Researcher: The target is a glycosyltransferase family 9 protein from Pseudomonadota, possibly just one domain of it.

Target sequence: MKILIIAPSWIGDCIMTQPLLRRLHARHGTGCVIDVFAPAWSQAVFARMPEVNEILPNPFAHGALRLRERWRVGRELGQRGYEQVIVLPGSLKSALIAAATGIKQR

Starting minibinder: MKFKRLSPEELDKFFEVFFEIDEKYDEKFDKAEEEGDEEEQKRILRRILLDLRYAIYEKYGVPEGSRESALAFIEAQPEEKQQAFAQILFGQ

Here is the predicted structure of the unmutated complex.
């Protein structure tokens, strides 16, 4: 099972993501691969989590709009073979990226 | 009330509205963020949501103010699009 996580914007929420990642590994077993799409300021948090396979750079500045480019990035993420996407932020900007991937959401 | 499941082509056409939204709001939003004007950022985001909601109401016949109809429209759509539509129709 290959899973894409769209990370929260705030570092405190990023830290609280780790229990979810542990549950996903427990549920799907040794074949579970979890990648995290995260902005620069939170990447260090995910780098310390052994549950995370790869950190994909989110290029968008805090507060940036750029909806067309978010759609393009989502399309590119969708080509990486993920079977599931989990969108942790409750925002349109993040939901747009996920929608563009074409990956079923949970 | 029942709504059709939009085809991939119809969904791509709807989301092309983001090109218009970016053209209309990008410069103002970037200026508001650069100046630290949080109230202007919130106002612009609200206008974006209203523009997107109006497009849905007009194109697909979802009655404004009907939570039941909005949910029915969302549930008809592909799973990977449902959260985006929910953020548009119910987001703040």
């Amino acid at each position: 099972m290959k899973i894409l996580i769209i990370a929260p914007s705030w570092i405190g929420d990023c830290i609280m993501t780790q229990p979810l990642l542990r549950r996903l590994h427990a549920r799907h077993g040794t074949g579970c691969v979890i990648d995290v799409f995260a902005p620069a300021w939170s990447q260090a948090v995910f780098a310390r989590m052994p549950e995370v396979n790869e950190i994909l750079p989110n290029p968008f500045a805090h507060g940036a709009l750029r909806l067309r480019e978010r759609w393009r990035v989502g399309r590119e993420l969708g080509q990486r073979g993920y079977e599931q996407v989990i969108v942790l932020p409750g925002s349109l900007k993040s939901a747009l990226i996920a929608a563009a991937t074409g990956i079923k959401q949970r | 009330m029942k709504f059709k499941r939009l085809s991939p082509e119809e969904l791509d056409k709807f989301f092309e509205v983001f090109f218009e939204i970016d053209e209309k709001y990008d410069e103002k939003f970037d200026k508001a963020e650069e100046e630290g004007d949080e109230e202007e950022q919130k106002r612009i985001l609200r206008r974006i949501l209203l523009d997107l909601r109006y497009a849905i109401y007009e194109k697909y016949g979802v009655p404004e103010g009907s939570r039941e109809s909005a949910l029915a429209f969302i549930e008809a759509q592909p799973e990977e699009k449902q959260q985006a539509f929910a953020q548009i129709l119910f987001g703040q």

Modeller: All structures and outcomes here are computed predictions, with no experimental check.

Researcher: What does Q83I do to the binder?

Modeller: Predicted affinity is lower. Q83, in the binder's fourth helix, lies against target strand residue V87. Isoleucine might seem a natural partner for valine, but the mutant has no reliable bound pose, so contacts cannot explain the loss. The starting design remains the incumbent, our best so far.

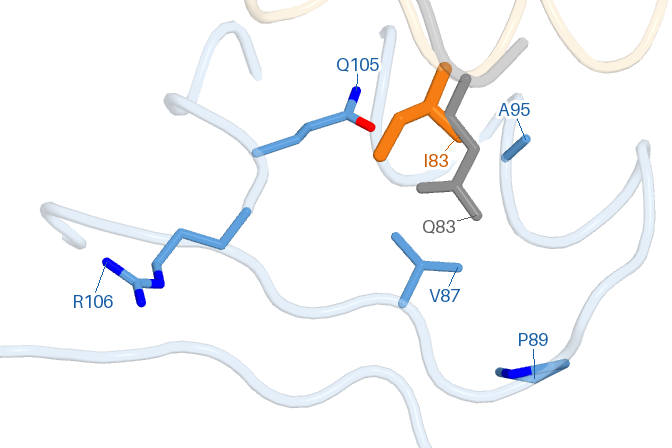
Q83I near target V87, P89 and A95, with the old side chain gray, the new one orange and target residues blue. Throughout, dashed lines are the polar contacts of just the one model drawn; only those that persist from model to model count as bonds in the text.

Researcher: And F19M/Q87L?

Modeller: Predicted binding is greatly reduced. Binder F19, in the first helix, rests on target R68, while binder Q87, in the fourth, meets target S91 and L92. The edits remove an aromatic ring and a polar amide, and the placement becomes uncertain. Either could be responsible.

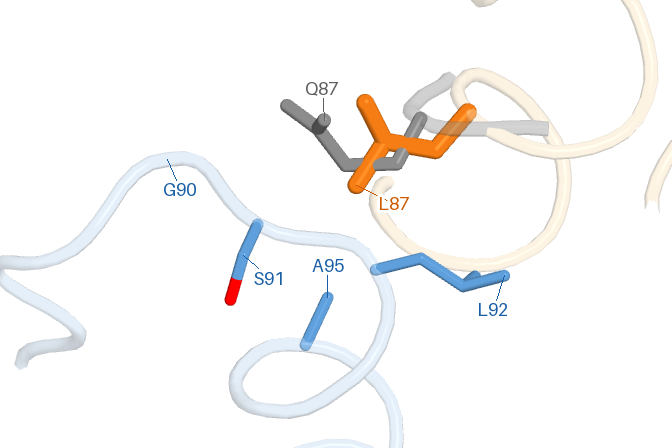
Q87L with target G90, S91, L92 and A95.

Researcher: What about D22W?

Modeller: The predicted effect is strongly negative. Binder D22, in the first helix, touches target R66 and L67 and hydrogen-bonds to the backbone of L67 and R68. Tryptophan is much bulkier and cannot accept hydrogen bonds as a carboxylate does, which may be why no dependable pose emerges.

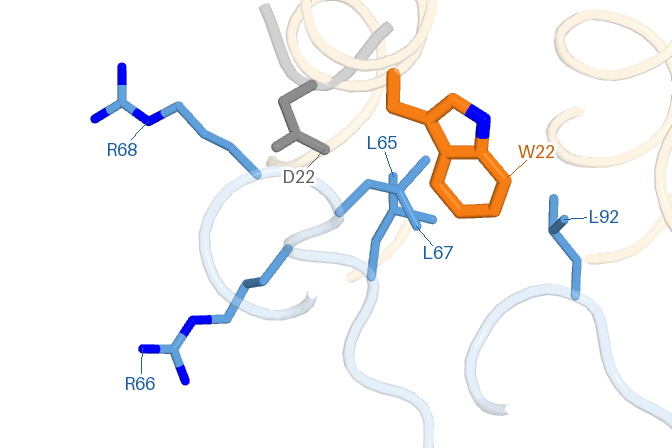
D22W laid onto the earlier design's pose, with target R66, L67 and R68.

Researcher: How does A84E fare?

Modeller: Predicted affinity decreases sharply. Binder A84, in the fourth helix, sits against target A95. The mutant cannot be placed with confidence, plausibly because glutamate would bury a charge against a nonpolar stretch of target helix.

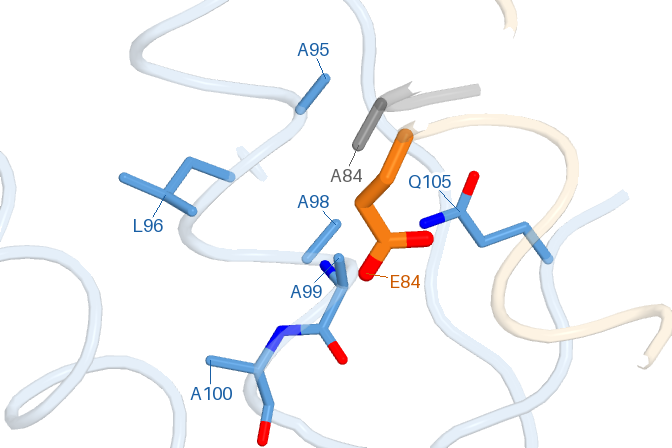
A84E laid onto the earlier design's pose, with target A95, L96 and A99.

Researcher: What happens with I56F?

Modeller: It is computed to be unfavorable. Binder I56, in the second helix, has no persistent target contact, yet the pose becomes unreliable with phenylalanine. The ring might disturb the binder's own packing, but that is a guess.

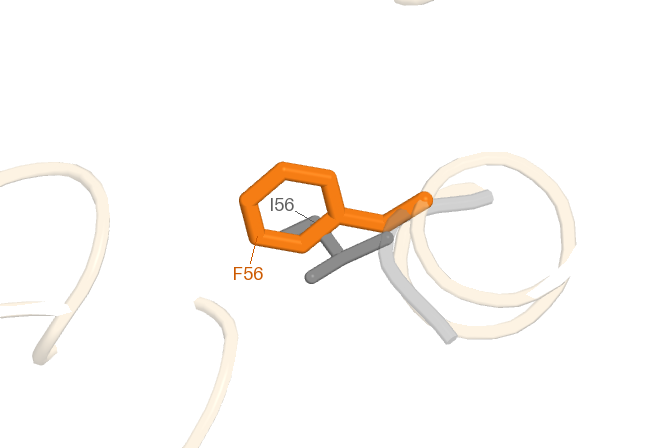
I56F, with no target residue close enough to draw.

Researcher: And A84V?

Modeller: Predicted affinity is much higher. Valine keeps the contact with target A95 and also reaches A99. Elsewhere, binder F19 gains target W71, and binder E79 meets target K104. Valine's extra methyl groups probably fill space against the target's small alanines without the cost of glutamate's charge. This mutant becomes the incumbent.

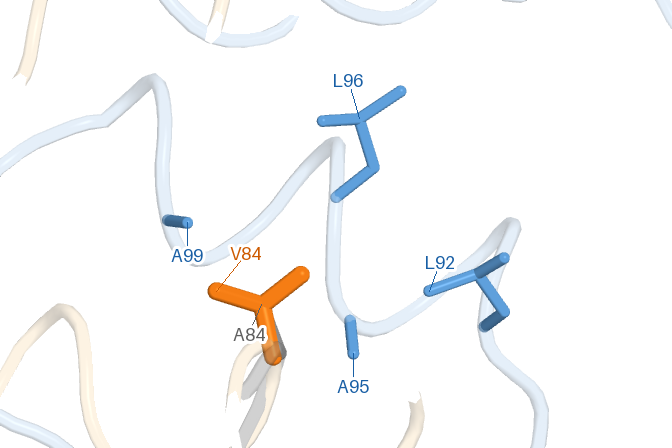
A84V with target L92, A95, L96 and A99.

Researcher: What does F19Y/E80R do on that background?

Modeller: Predicted binding is heavily reduced. In the incumbent, binder F19 lies against target R68 and W71. Binder E80, in the fourth helix, touches target G102 and makes a backbone hydrogen bond to Q105. The mutant lacks a trustworthy pose. The added hydroxyl may fit poorly, or arginine may be repelled by target K104 and R106, but the edits cannot be separated.

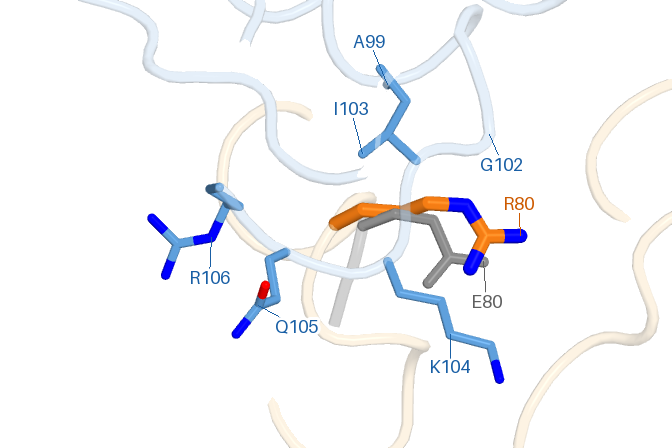
E80R with target G102, K104, Q105 and R106.

Researcher: How about L52I/K81I?

Modeller: Predicted binding is essentially unchanged. Binder position 52, in the second helix, trades a glancing contact with target L92 for one with L67. Binder K81, in the fourth helix, rests on target A99 and hydrogen-bonds to its backbone, whereas isoleucine only grazes A99 and W71.

The first helix also adjusts. Binder E16 gains a salt bridge to target R68, and F19 takes up target L67 as I21 loses it. Binder D22 stops packing against target R66 and shifts a hydrogen bond from the R68 backbone to that of R66. Gains and losses may cancel, and the incumbent stays.

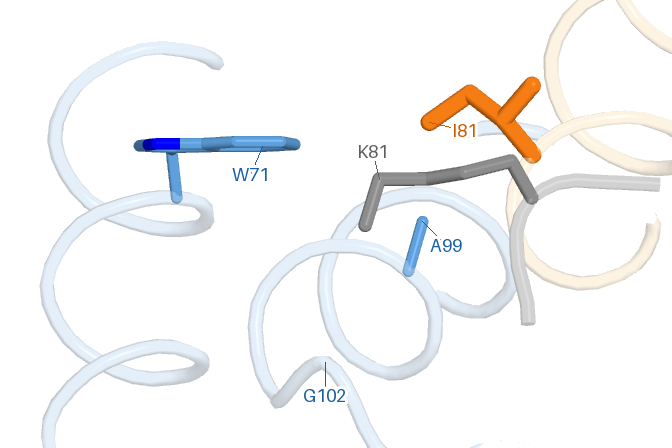
K81I with target W71, A99 and G102.

Researcher: What is the result for L45I?

Modeller: It is computed to be strongly unfavorable. Binder L45, in the second helix, has no lasting target contact, and isoleucine merely brushes target L65 and K93. Such faint contacts do not account for the drop.

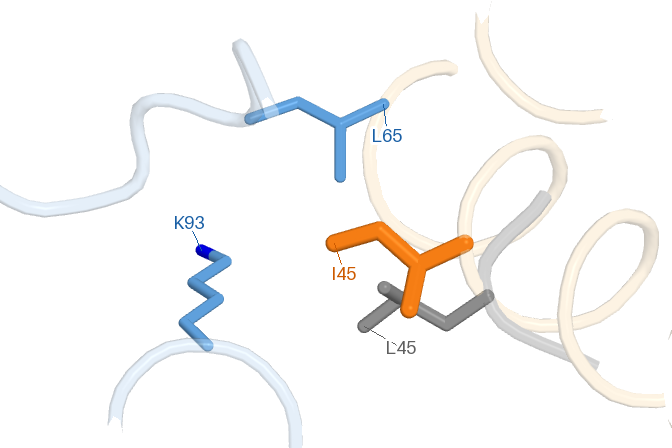
L45I with target L65 and K93.

Researcher: And E80Y?

Modeller: Predicted affinity is far lower. Tyrosine keeps target G102 and adds I103, K104 and R106, while the backbone hydrogen bond moves from target Q105 to R106. Binder Q83 gains target A95, but binder E79 loses target K104. A wider footprint is not necessarily a better one. Both this mutant and the one with E80R remove an acid beside basic target residues, so the negative charge may matter.

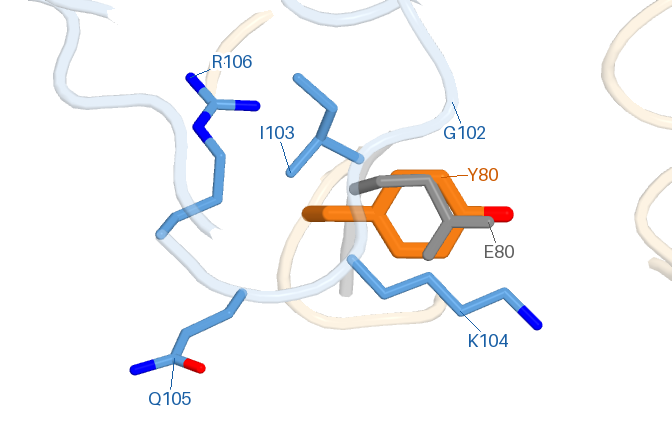
E80Y with target G102, I103, K104 and R106.

Researcher: What does D22W do with V84 in place?

Modeller: Predicted affinity again decreases steeply, and the pose is uncertain. The aspartate's hydrogen bonds to the backbone of target L67 and R68 look like an anchor that better packing elsewhere cannot replace.

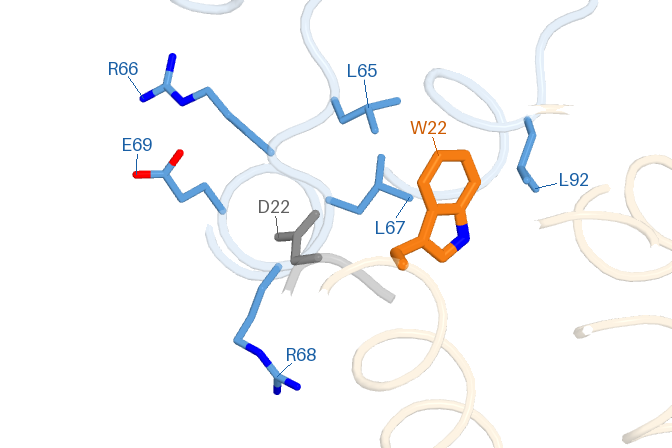
D22W with target R66, L67, R68 and E69.

Researcher: What about E38K/L89F?

Modeller: Predicted binding is improved. Binder position 38 is in the second helix and 89 is in the fourth, and neither holds a steady target contact before or after. The charge reversal or the larger ring might help the binder's own structure, but contacts offer no explanation, and neither edit can be credited alone. Both join V84 in the new incumbent.

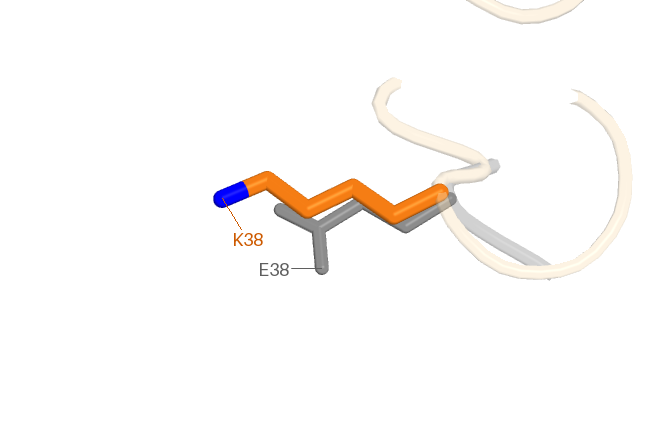
E38K, with no target residue near enough to show.

Researcher: How does L45I/K81F compare with that?

Modeller: The predicted effect is negative, and large. Binder position 45 stays without a stable target contact. Phenylalanine at 81 presses against target W71 and A99 but loses lysine's hydrogen bond to the A99 backbone. Binder F19 gains target L67 and binder Q83 gains A95, while I21 loses L67, and D22 loses its packing against target R66 and its bond to the R68 backbone.

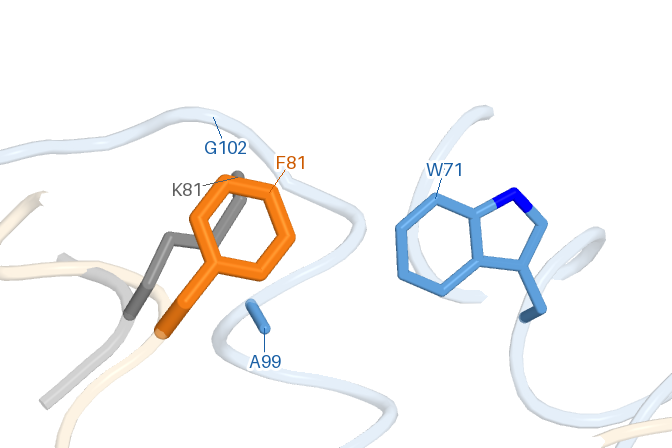
K81F with target W71, A99 and G102.

Researcher: And I21M/Q41L?

Modeller: Predicted affinity decreases. At binder position 21, in the first helix, methionine touches target L67 just as isoleucine does. Binder Q41, in the second helix, skims target G63, a contact that leucine does not keep. Binder L49 gains target L92. These small shifts do not reveal which edit costs more.

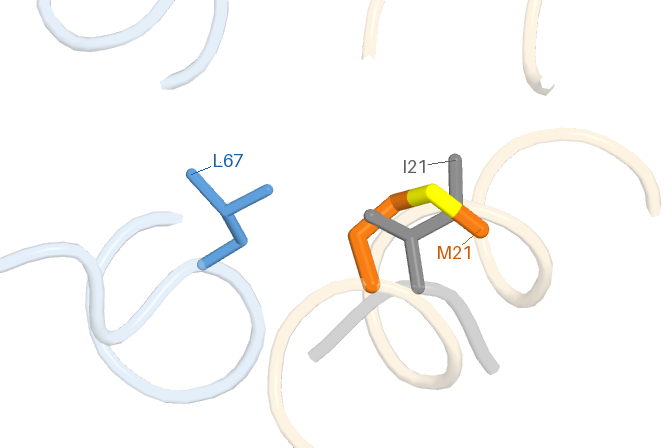
I21M with target L67.

Researcher: What does K81F do by itself?

Modeller: Predicted binding is sharply reduced, so this edit suffices for a large loss. The ring again meets target W71 and A99 without the hydrogen bond. Binder F19 gains target L67, binder E80 gains a backbone hydrogen bond to target R106, and binder I21 and D22 lose the same contacts as in L45I/K81F. However, L52I/K81I gives up those contacts and the lysine at little predicted cost. The ring's bulk beside target W71 may therefore be the trouble.

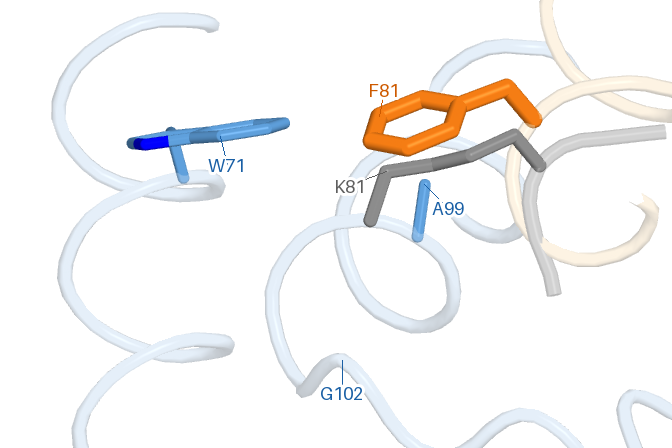
K81F beside target W71, A99 and G102.

Researcher: And L45I alone on this incumbent?

Modeller: Predicted binding is about unchanged, so the incumbent stays. Isoleucine lightly touches target L65 and K93, where leucine has no steady contact, and binder D22 gains a hydrogen bond to the target R66 backbone. The same edit is strongly unfavorable in the prediction without E38K/L89F, so its effect may depend on the background, or the predictions may be variable here.

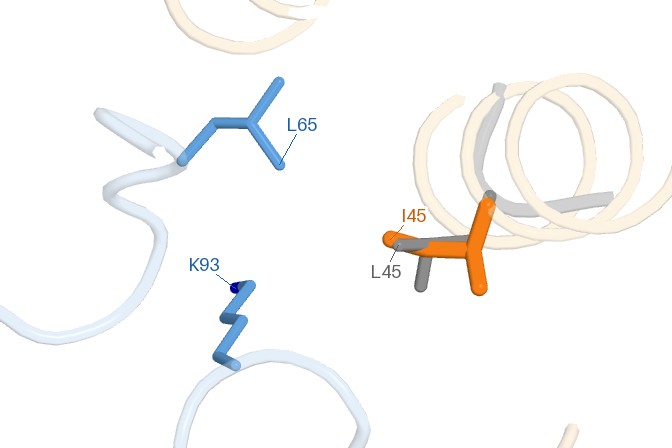
L45I beside target L65 and K93.

Researcher: Which design is best overall?

Modeller: The one carrying E38K/A84V/L89F. Its predicted affinity is much higher than the starting design's, and its interface is modelled with confidence.

Final sequence: MKFKRLSPEELDKFFEVFFEIDEKYDEKFDKAEEEGDKEEQKRILRRILLDLRYAIYEKYGVPEGSRESALAFIEAQPEEKQQVFAQIFFGQ

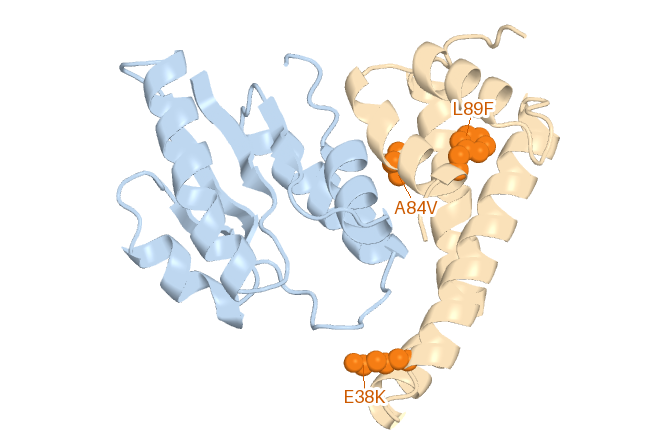
The final complex, with the target pale blue, the binder pale orange and side chains that differ from the start as orange spheres.

Researcher: What does this target want from a binder?

Modeller: The predictions favor nonpolar packing bordered by acidic side chains. In the binder's first helix, F15, F18 and F19 together cover target L67, R68, W71, L92 and L96, with I21 also on L67. Binder F29 and I48 meet the target loop at L65. Aspartate at 22 bonds to the target backbone, as does D26, while binder D12 and E23 form salt bridges with target R75 and R68. Several of these positions are never varied, so their support comes from the modelled structure alone.

In the fourth helix, the predictions favor a compact hydrophobic residue at 84, with valine fitting against target A95 and A99. They also favor keeping glutamate at 80 and glutamine at 83, while lysine at 81 and glutamine at 87 supply further contacts. They disfavor a charge at 84, isoleucine at 83, and the large rings tried at 22, 56, 80 and 81, even where a ring touches more of the target.